Designing a minibinder against an Acaryochloris nuclease

The target is an SNase-like nuclease from Acaryochloris. Its site combines strands and loops with a few helical residues, offering exposed tyrosines, several arginines and lysines, and a cluster of acidic side chains.

Target sequence: MGCDPPSSTITNDVAPANTTPAEVLSTGDGDTLKVRSKDGTSSKIRIGCIDAPESSQEYGPEAGQRLKALLPSGITIELWEITTDQYGRTVAEIYSEGKSVGLQLVQEGYAVVYHRYLEGCSATADQYIAAEEEARSQKLNFWSQSNPEMPWDFRRSR

Starting binder, 67 residues in three helices: MVKFTEEQIRKQFKKRYGMSKEEFKEFMKGFKEYMKSDDDELWDKYFNAMDDIIADIFEEMKKKKKQ

Predicted starting complex, target first:
Amino acid sequence: MGCDPPSSTITNDVAPANTTPAEVLSTGDGDTLKVRSKDGTSSKIRIGCIDAPESSQEYGPEAGQRLKALLPSGITIELWEITTDQYGRTVAEIYSEGKSVGLQLVQEGYAVVYHRYLEGCSATADQYIAAEEEARSQKLNFWSQSNPEMPWDFRRSR
Amino acid sequence: MVKFTEEQIRKQFKKRYGMSKEEFKEFMKGFKEYMKSDDDELWDKYFNAMDDIIADIFEEMKKKKKQ
């Protein structure tokens, strides 16, 4: 008897209109990647709405490995841009083959919801919240820890 | 595109982390060099650290708007 995959029966993971295609160059930790746009410009992307454990944090390397597996170098993804700051940091939701990568990481317990940015994700915010509750109830990955430290708390203490 | 002055960012680093002006100048020098580089290994130090600062500024702007 195997474990069931996370449920997707309630949600439709279709990329929104007006996304921007980009080629994956590399992934960083579990919520960061570098892409190349059609004009040849590279940029560093923060996956919006979620927060993955830091690379030095428990489950950080596992989250990074999962993102790398989902986003192999050379594939084309769709970016739903939430914001870009004056330093070139782009925060975006990422879609691969029409499916939200950030939501998948939350469903699998490799990332948590970053509530401070949910307003930019309002069209999908309920999906993120539900996915996190399901992953937590199933004690998946990050949630298998007895007292998990949230990534934003880890950053503050370090 | 939302723009913050470097002084707004400095004040937030001071508020959140107690960072001095000298430490902030050094951090921002490294941050700007990192953002131009192909280096992927300093995500935690530079890229991710800015996330909480930007969120703090947005939250403060919302509070002022409500008053």
């Amino acid at each position: 008897m195997g474990c069931d995959p996370p449920s997707s029966t309630i949600t439709n993971d279709v990329a929104p209109a007006n996304t921007t295609p980009a080629e994956v160059l590399s992934t960083g930790d579990g919520d960061t990647l570098k892409v190349r746009s059609k004009d040849g410009t590279s940029s560093k992307i923060r996956i919006g709405c979620i927060d993955a454990p830091e690379s030095s944090q428990e489950y950080g390397p596992e989250a990074g490995q999962r993102l790398k597996a989902l986003l192999p170098s050379g594939i084309t993804i769709e970016l739903w841009e939430i914001t870009t700051d004056q330093y070139g940091r782009t925060v975006a939701e990422i879609y691969s083959e029409g499916k939200s990568v950030g939501l998948q990481l939350v469903q699998e317990g490799y990332a948590v919801v970053y509530h401070r940015y949910l307003e930019g994700c309002s069209a999908t915010a309920d999906q993120y919240i539900a996915a996190e509750e399901e992953a937590r109830s199933q004690k998946l990955n990050f949630w298998s820890q007895s007292n998990p430290e949230m990534p934003w708390d880890f950053r503050r203490s370090r | 595109m939302v723009k913050f002055t470097e002084e707004q960012i400095r004040k937030q680093f001071k508020k959140r982390y107690g960072m001095s002006k000298e430490e902030f100048k050094e951090f921002m020098k490294g941050f700007k060099e990192y953002m131009k580089s192909d280096d992927d290994e300093l995500w935690d130090k530079y890229f991710n650290a800015m996330d909480d600062i930007i969120a703090d500024i947005f939250e403060e702007m919302k509070k002022k708007k409500k008053q």

All structures and binding effects here are inferred by computation, not observed. Each step swaps binder residues in the current lead, the best design so far, and is compared with it.

We begin with D44S. In helix 3, binder D44 hydrogen bonds to target S55 but sits near the like charges of target D29 and E54. Set against the starting design, the variant is predicted to be an equivalent binder. Serine hydrogen bonds to target E54 instead, so relief from repulsion may be offset by lost contacts. The lead stays.

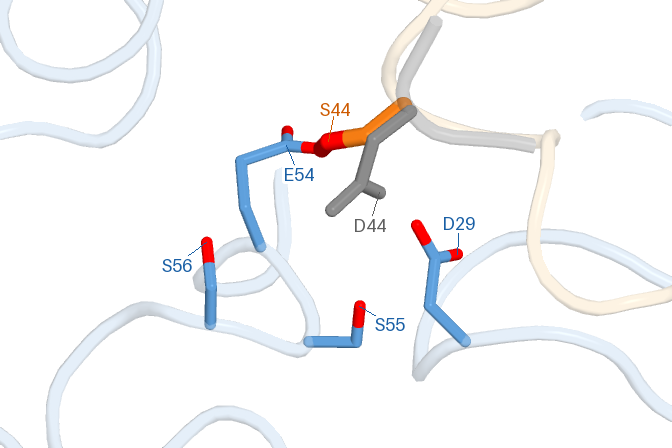
D44S with target D29, E54, S55 and S56, showing the old side chain in gray, the new in orange and the target in blue. Here and below, any dashes link polar atoms that lie close in one sampled model; the text follows the consensus of the predictions, so the two can differ.

Next is M35Q in helix 2, where methionine lies against target K44 and R89. Modelled with the target, the variant is seemingly a weaker binder and is dropped. It has no reliable placement, but the long nonpolar stems of lysine and arginine plausibly suit methionine better than a polar amide.

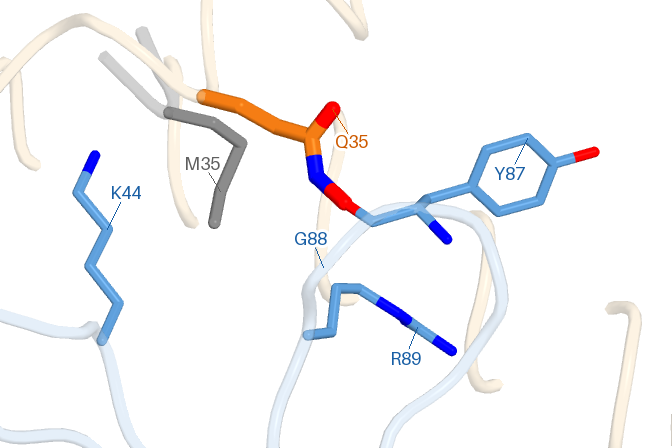
M35Q with target K44, Y87, G88 and R89.

N48R replaces a helix 3 asparagine that hydrogen bonds to target D29 and E54. Introduce it and the prediction is no real shift in binding, so the lead stands. Arginine forms salt bridges with target D31, D51 and E54, but also approaches target R46 and R155. Attraction and repulsion may roughly cancel.

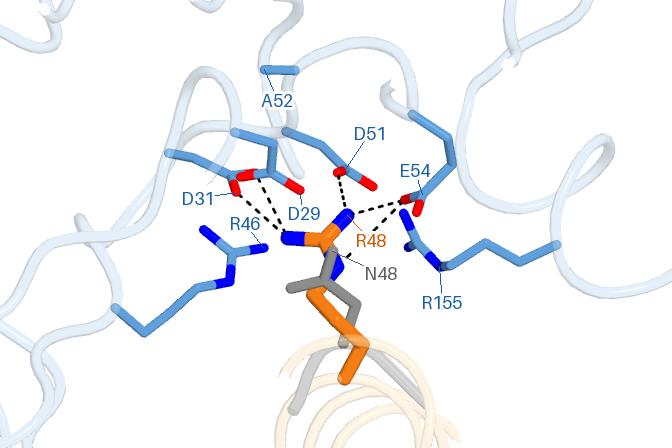
N48R with target D29, D31, R46, D51, A52, E54 and R155.

D51E lengthens a helix 3 acid that pairs with target R46 and R89 and makes a backbone hydrogen bond with target Y117. The swap appears inconsequential for predicted binding and is not kept. Glutamate gives up R46 but holds R89 and rests against Y117, apparently an even trade.

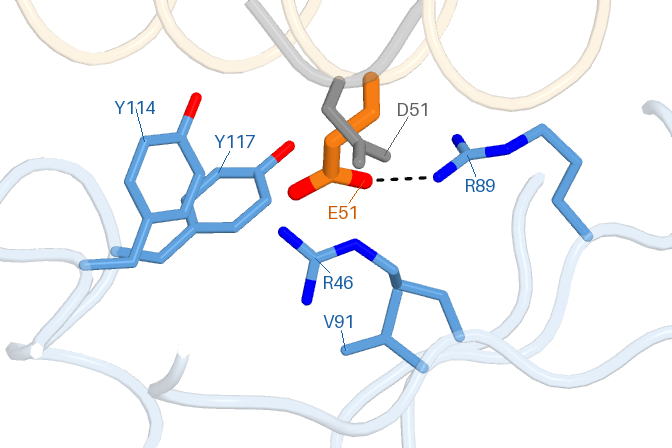
D51E with target R46, R89, V91, Y114 and Y117.

Now take K3F, E6K, F47R and E59L. Binder K3, in the opening loop, grazes target Q86, and E6, in helix 1, hydrogen bonds to target Y87. In helix 3, F47 nestles among target T32, K44, I45, R46 and R89, while E59 pairs with target R116. The computed consequence is preserved binding, and the lead is unchanged. The binder shifts position: its R47 pairs with target D29 and E54, K6 leans on Y87, L59 leans on R116, and F3 brushes target T84. New contacts seem to compensate for old ones.

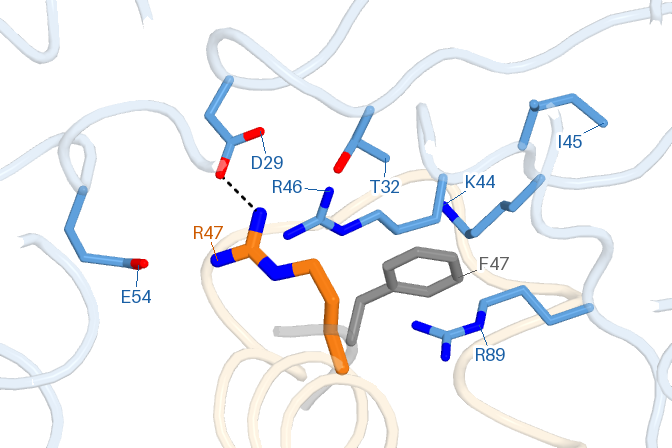
F47R with target D29, T32, K44, I45, R46, E54 and R89.

A55L enlarges a helix 3 alanine that touches target R116 and Y117. Against the current lead, this variant is predicted to be a much stronger binder, and it takes over. Leucine keeps both contacts and reaches target Y114, probably filling space between the tyrosine rings and the arginine stem. Binder D51 also hydrogen bonds to Y117, and binder F4 settles against target D85 and Q86.

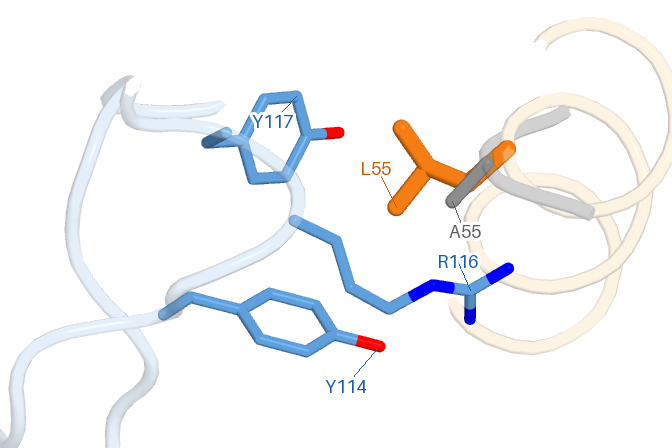
A55L with target Y114, R116 and Y117.

The next step combines K3S, M35E, D38W and F47L. Binder K3 skims target Q86, M35 covers target K44 and R89, loop residue D38 makes a backbone hydrogen bond with target K34, and F47 fills its pocket around target R46. The modelled variant is seemingly a far weaker binder and is discarded. No dependable pose emerges. Charging position 35 is one suspect, given M35Q, but any of the swaps could contribute.

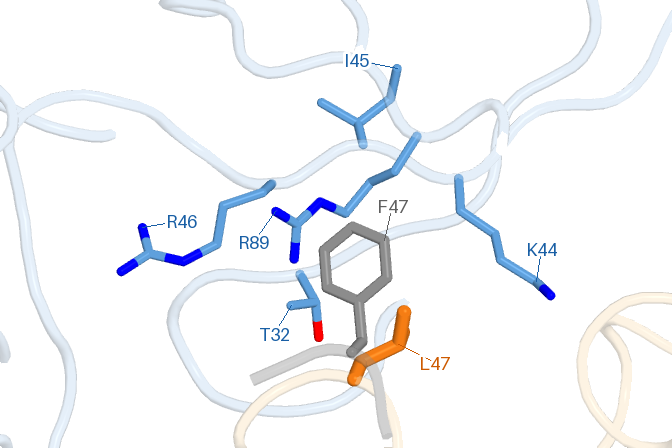
F47L with target T32, K44, I45, R46 and R89.

Consider F31M, D51E and E59T. Binder F31, in helix 2, contacts target Y87 and R89, D51 engages target R46, R89 and Y117, and E59 pairs with target R116. Introduce these and you get a steep predicted decline, so the lead holds. Methionine retains only Y87, glutamate loses R46, and threonine hardly reaches R116. Since D51E alone was neutral earlier, the other swaps or their combination are likelier causes.

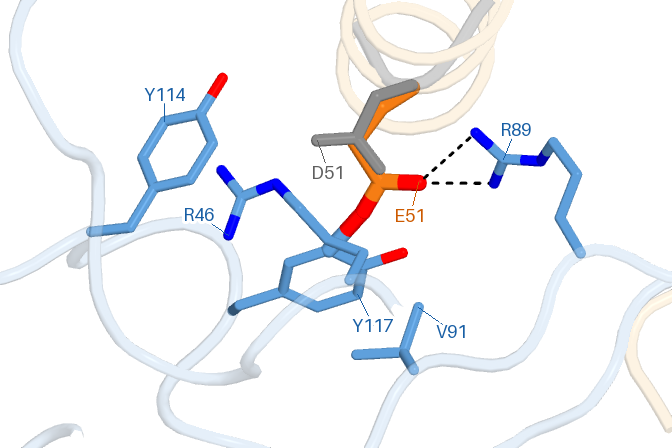
D51E with target R46, R89, V91, Y114 and Y117.

R16A, F31M, Y34R and L55T come next. Binder R16, in helix 1, lies near target R116 and R156, and F31 touches target Y87 and R89. Y34, in helix 2, lies along target K44, and L55 sits by target Y114 and Y117. The set appears highly detrimental to predicted binding and is rejected. The model cannot place it with confidence. Shrinking the leucine and putting arginine beside a lysine are both plausible costs.

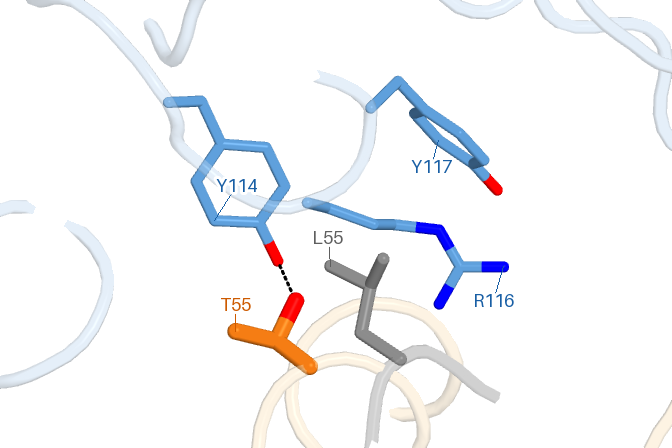
L55T with target Y114, R116 and Y117.

N48D, L55E and D56R all fall in helix 3. Binder N48 hydrogen bonds to target D29 and E54, L55 covers the tyrosine patch, and D56 pairs with target R116. The computed consequence is greatly weakened binding, with no trustworthy pose, and the lead remains. Each swap could hurt: an acid faces acids, a charge replaces nonpolar packing, and an arginine faces an arginine.

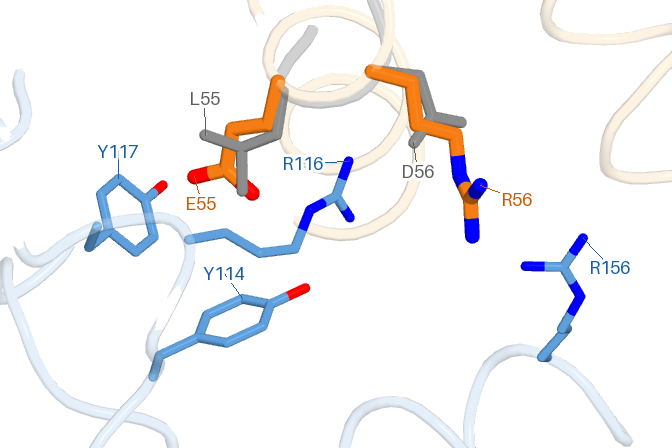
L55E and D56R, overlaid on the lead's pose, with target Y114, R116, Y117 and R156.

Now come Y34F, W43L, N48K and L55A. Binder Y34 contacts target K44, and W43, in helix 3, spreads over target G28, T32, L33 and K44. N48 faces the acidic cluster and L55 the tyrosine patch. Set against the lead, the variant is predicted to be a far weaker binder and is dropped. Its placement is uncertain, but undoing A55L probably costs much, and losing the large ring at 43 may add to that.

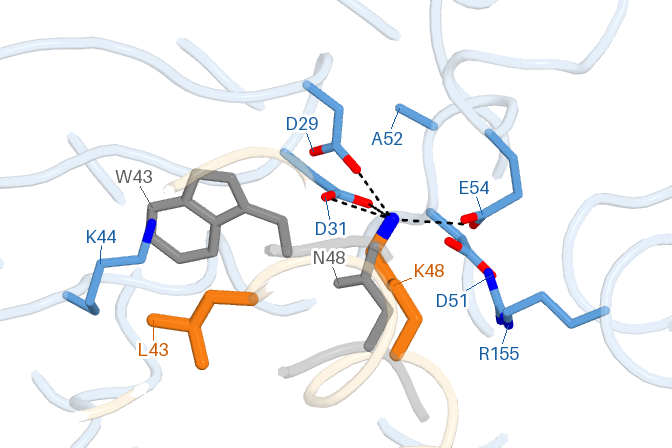
N48K and W43L with target D29, D31, K44, D51, A52, E54 and R155.

Another step makes R16L, Y34F, D51S and M61Q. Binder R16 touches target R156, Y34 touches target K44, and D51 holds target R46, R89 and Y117. M61, in helix 3, has no lasting contact. In the modelled complex this is seemingly a weaker binder, and it is not kept. Leucine and phenylalanine retain their predecessors' packing, but serine offers only a hydrogen bond to R89, and binder D52 loses its salt bridge with target R116. Lost charge pairing is a likely explanation.

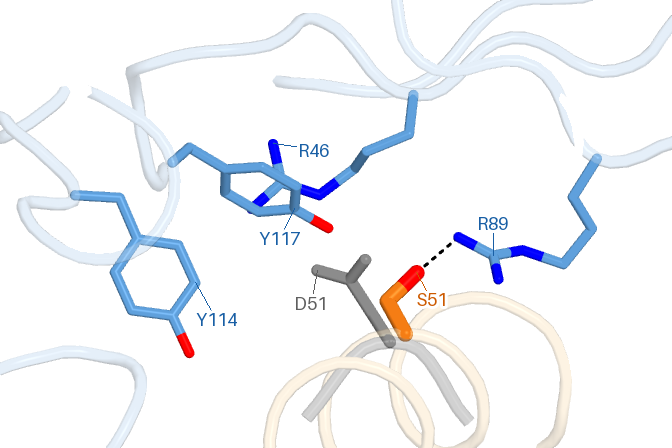
D51S with target R46, R89, Y114 and Y117.

Take Y34F, W43Y, N48K and K63R. Binder Y34 lies on target K44, W43 covers the strand surface around target T32, and N48 bonds to target D29 and E54. K63, late in helix 3, makes no steady contact. Introduce these and you get a predicted improvement, making this the current lead. Lysine 48 forms salt bridges with target D29, D31, D51 and E54, although target R46 and R155 are close. Tyrosine 43 keeps its packing except on target L33, F34 behaves as before, and R63 stays free. The lysine may help, but it is not tested alone, and both arginine here and an earlier combination containing lysine brought no gain.

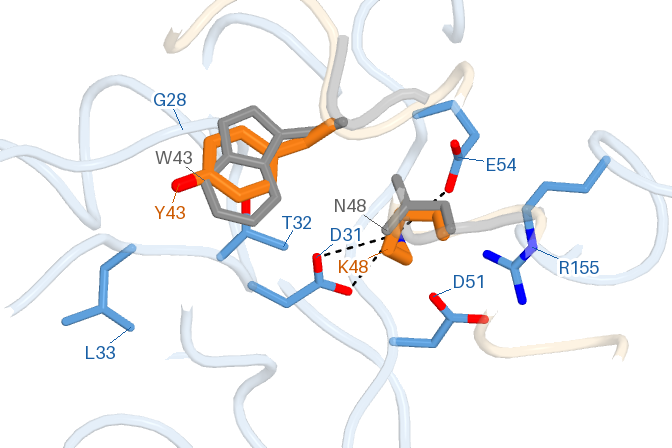
N48K and W43Y with target G28, D31, T32, L33, D51, E54 and R155.

V2I, K3V and F47G alter two opening residues that graze target Q86, plus the ring seated among target T32, K44, I45, R46 and R89. Together they appear detrimental to predicted binding, and the lead stays. Valine 3 packs against Q86 and isoleucine 2 still only brushes it, while glycine offers just a backbone hydrogen bond to R89. The emptied pocket probably outweighs any gain.

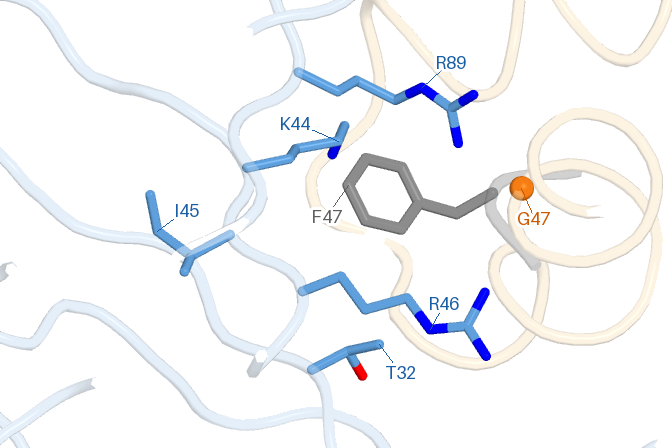
F47G with target T32, K44, I45, R46 and R89.

Next are K3V, A49P and K65A. Binder K3 lightly touches target Q86, while A49 and K65, in helix 3, have no steady partners. The computed consequence is strengthened binding, and all three are carried forward. Valine rests on Q86, and binder D52 gains a backbone hydrogen bond with target R116. Valine favors extended backbone and may steady the opening loop. Proline usually disturbs helices, and neither it nor A65 settles on the target, so contacts leave their roles unexplained.

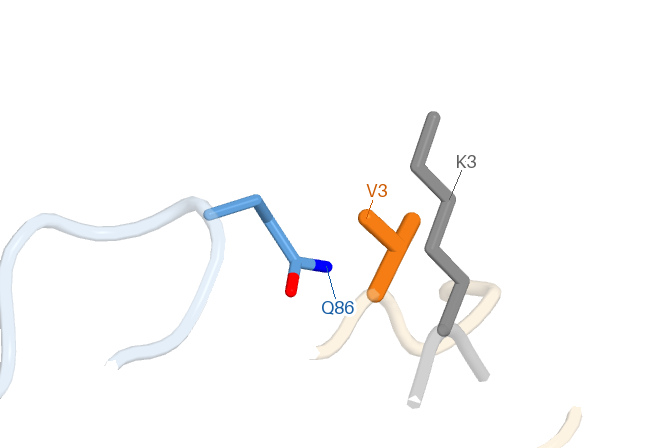
K3V with target Q86.

Consider V2I, F4L and Y43W. Binder V2 now pairs backbone to backbone with target T84 and Q86, F4 makes a backbone hydrogen bond with Q86, and Y43 covers target G28, T32 and K44. Against the current lead, the variant is predicted to be a weaker binder and is set aside. The bonds at 2 and 4 survive, isoleucine adds packing on target T83 and D85, and tryptophan regains target L33. However, binder V3 leaves Q86 and D52 loses its backbone bond with target R116. These mixed contacts do not clearly explain the decline.

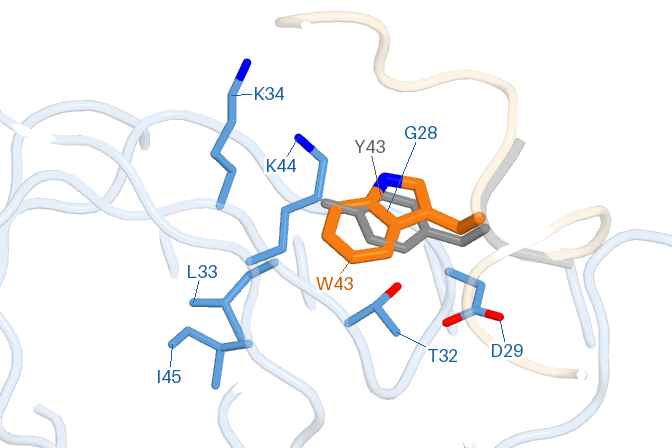
Y43W with target G28, D29, T32, L33, K34, K44 and I45.

F4W, F47P and E59D change the binder residues that bond to target Q86, fill the pocket by target R46, and pair with target R116, respectively. The modelled variant is seemingly a far weaker binder, so the lead holds. Tryptophan and aspartate keep their partners, but proline retains only a backbone bond with target R89, and binder V2 loses its backbone pairing. The vacated pocket and another proline in helix 3 are plausible causes.

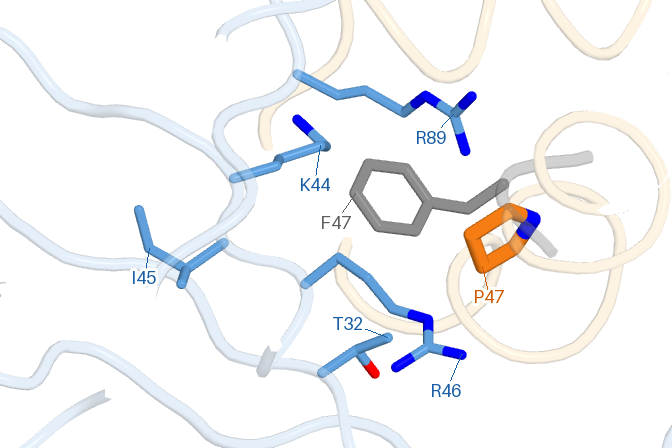
F47P with target T32, K44, I45, R46 and R89.

Now take F31I, S37D and D40S. Binder F31 rests on target Y87. In the loop before helix 3, S37 makes a backbone hydrogen bond with target K44, and D40 hydrogen bonds to target S26. Introduce these and you get a large predicted decline, so they are rejected. With no credible pose, we cannot separate a disturbed loop from the loss of the aromatic ring.

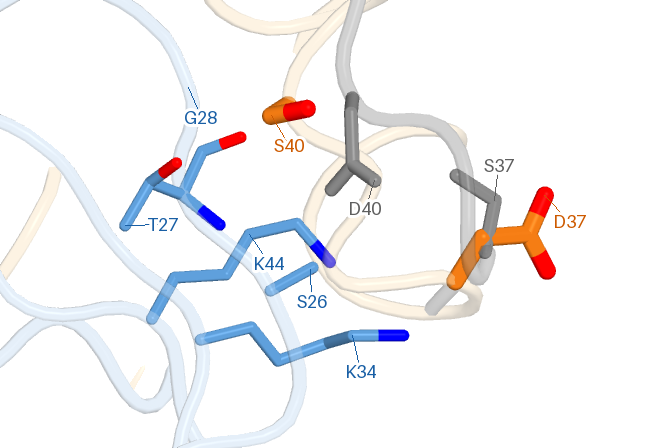
D40S and S37D, overlaid on the lead's pose, with target S26, T27, G28, K34 and K44.

The best design overall carries A55L, then Y34F, W43Y, N48K and K63R, then K3V, A49P and K65A. Its interface is confidently modelled, and it is predicted to bind far better than the start.

Final binder: MVVFTEEQIRKQFKKRYGMSKEEFKEFMKGFKEFMKSDDDELYDKYFKPMDDIILDIFEEMKRKAKQ

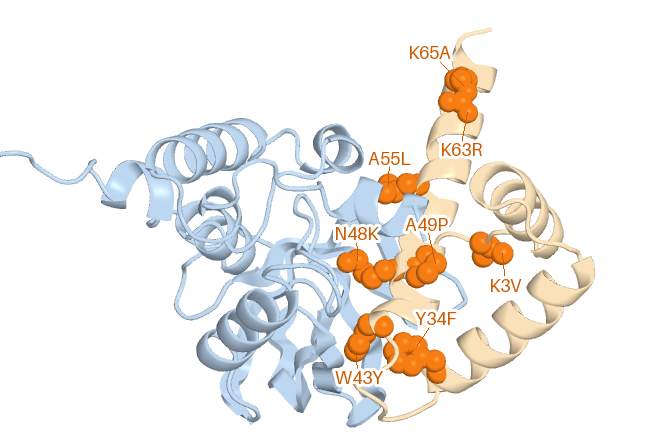
The final complex, with the target pale blue, the binder pale orange and side chains that differ from the start as orange spheres.

The predictions favor an interface carried mainly by helix 3. The clearest preference is leucine at binder 55, against target Y114, R116 and Y117. With support mostly from combined swaps, they also favor phenylalanine at binder 47, an aromatic at 43 over target T32, and lysine at 48 facing the acidic cluster. Acids suit binder 51, beside target R46 and R89, and binder 52, 56 and 59, around target R116.

Beyond that helix, the models favor methionine at binder 35, aromatics at 31 and 34 against target Y87 and K44 respectively, and valines at 2 and 3 along target Q86. They argue against polar replacements at 35, small or polar ones at 55, emptying the pocket at 47, and reversing the charge pattern at 48 and 56.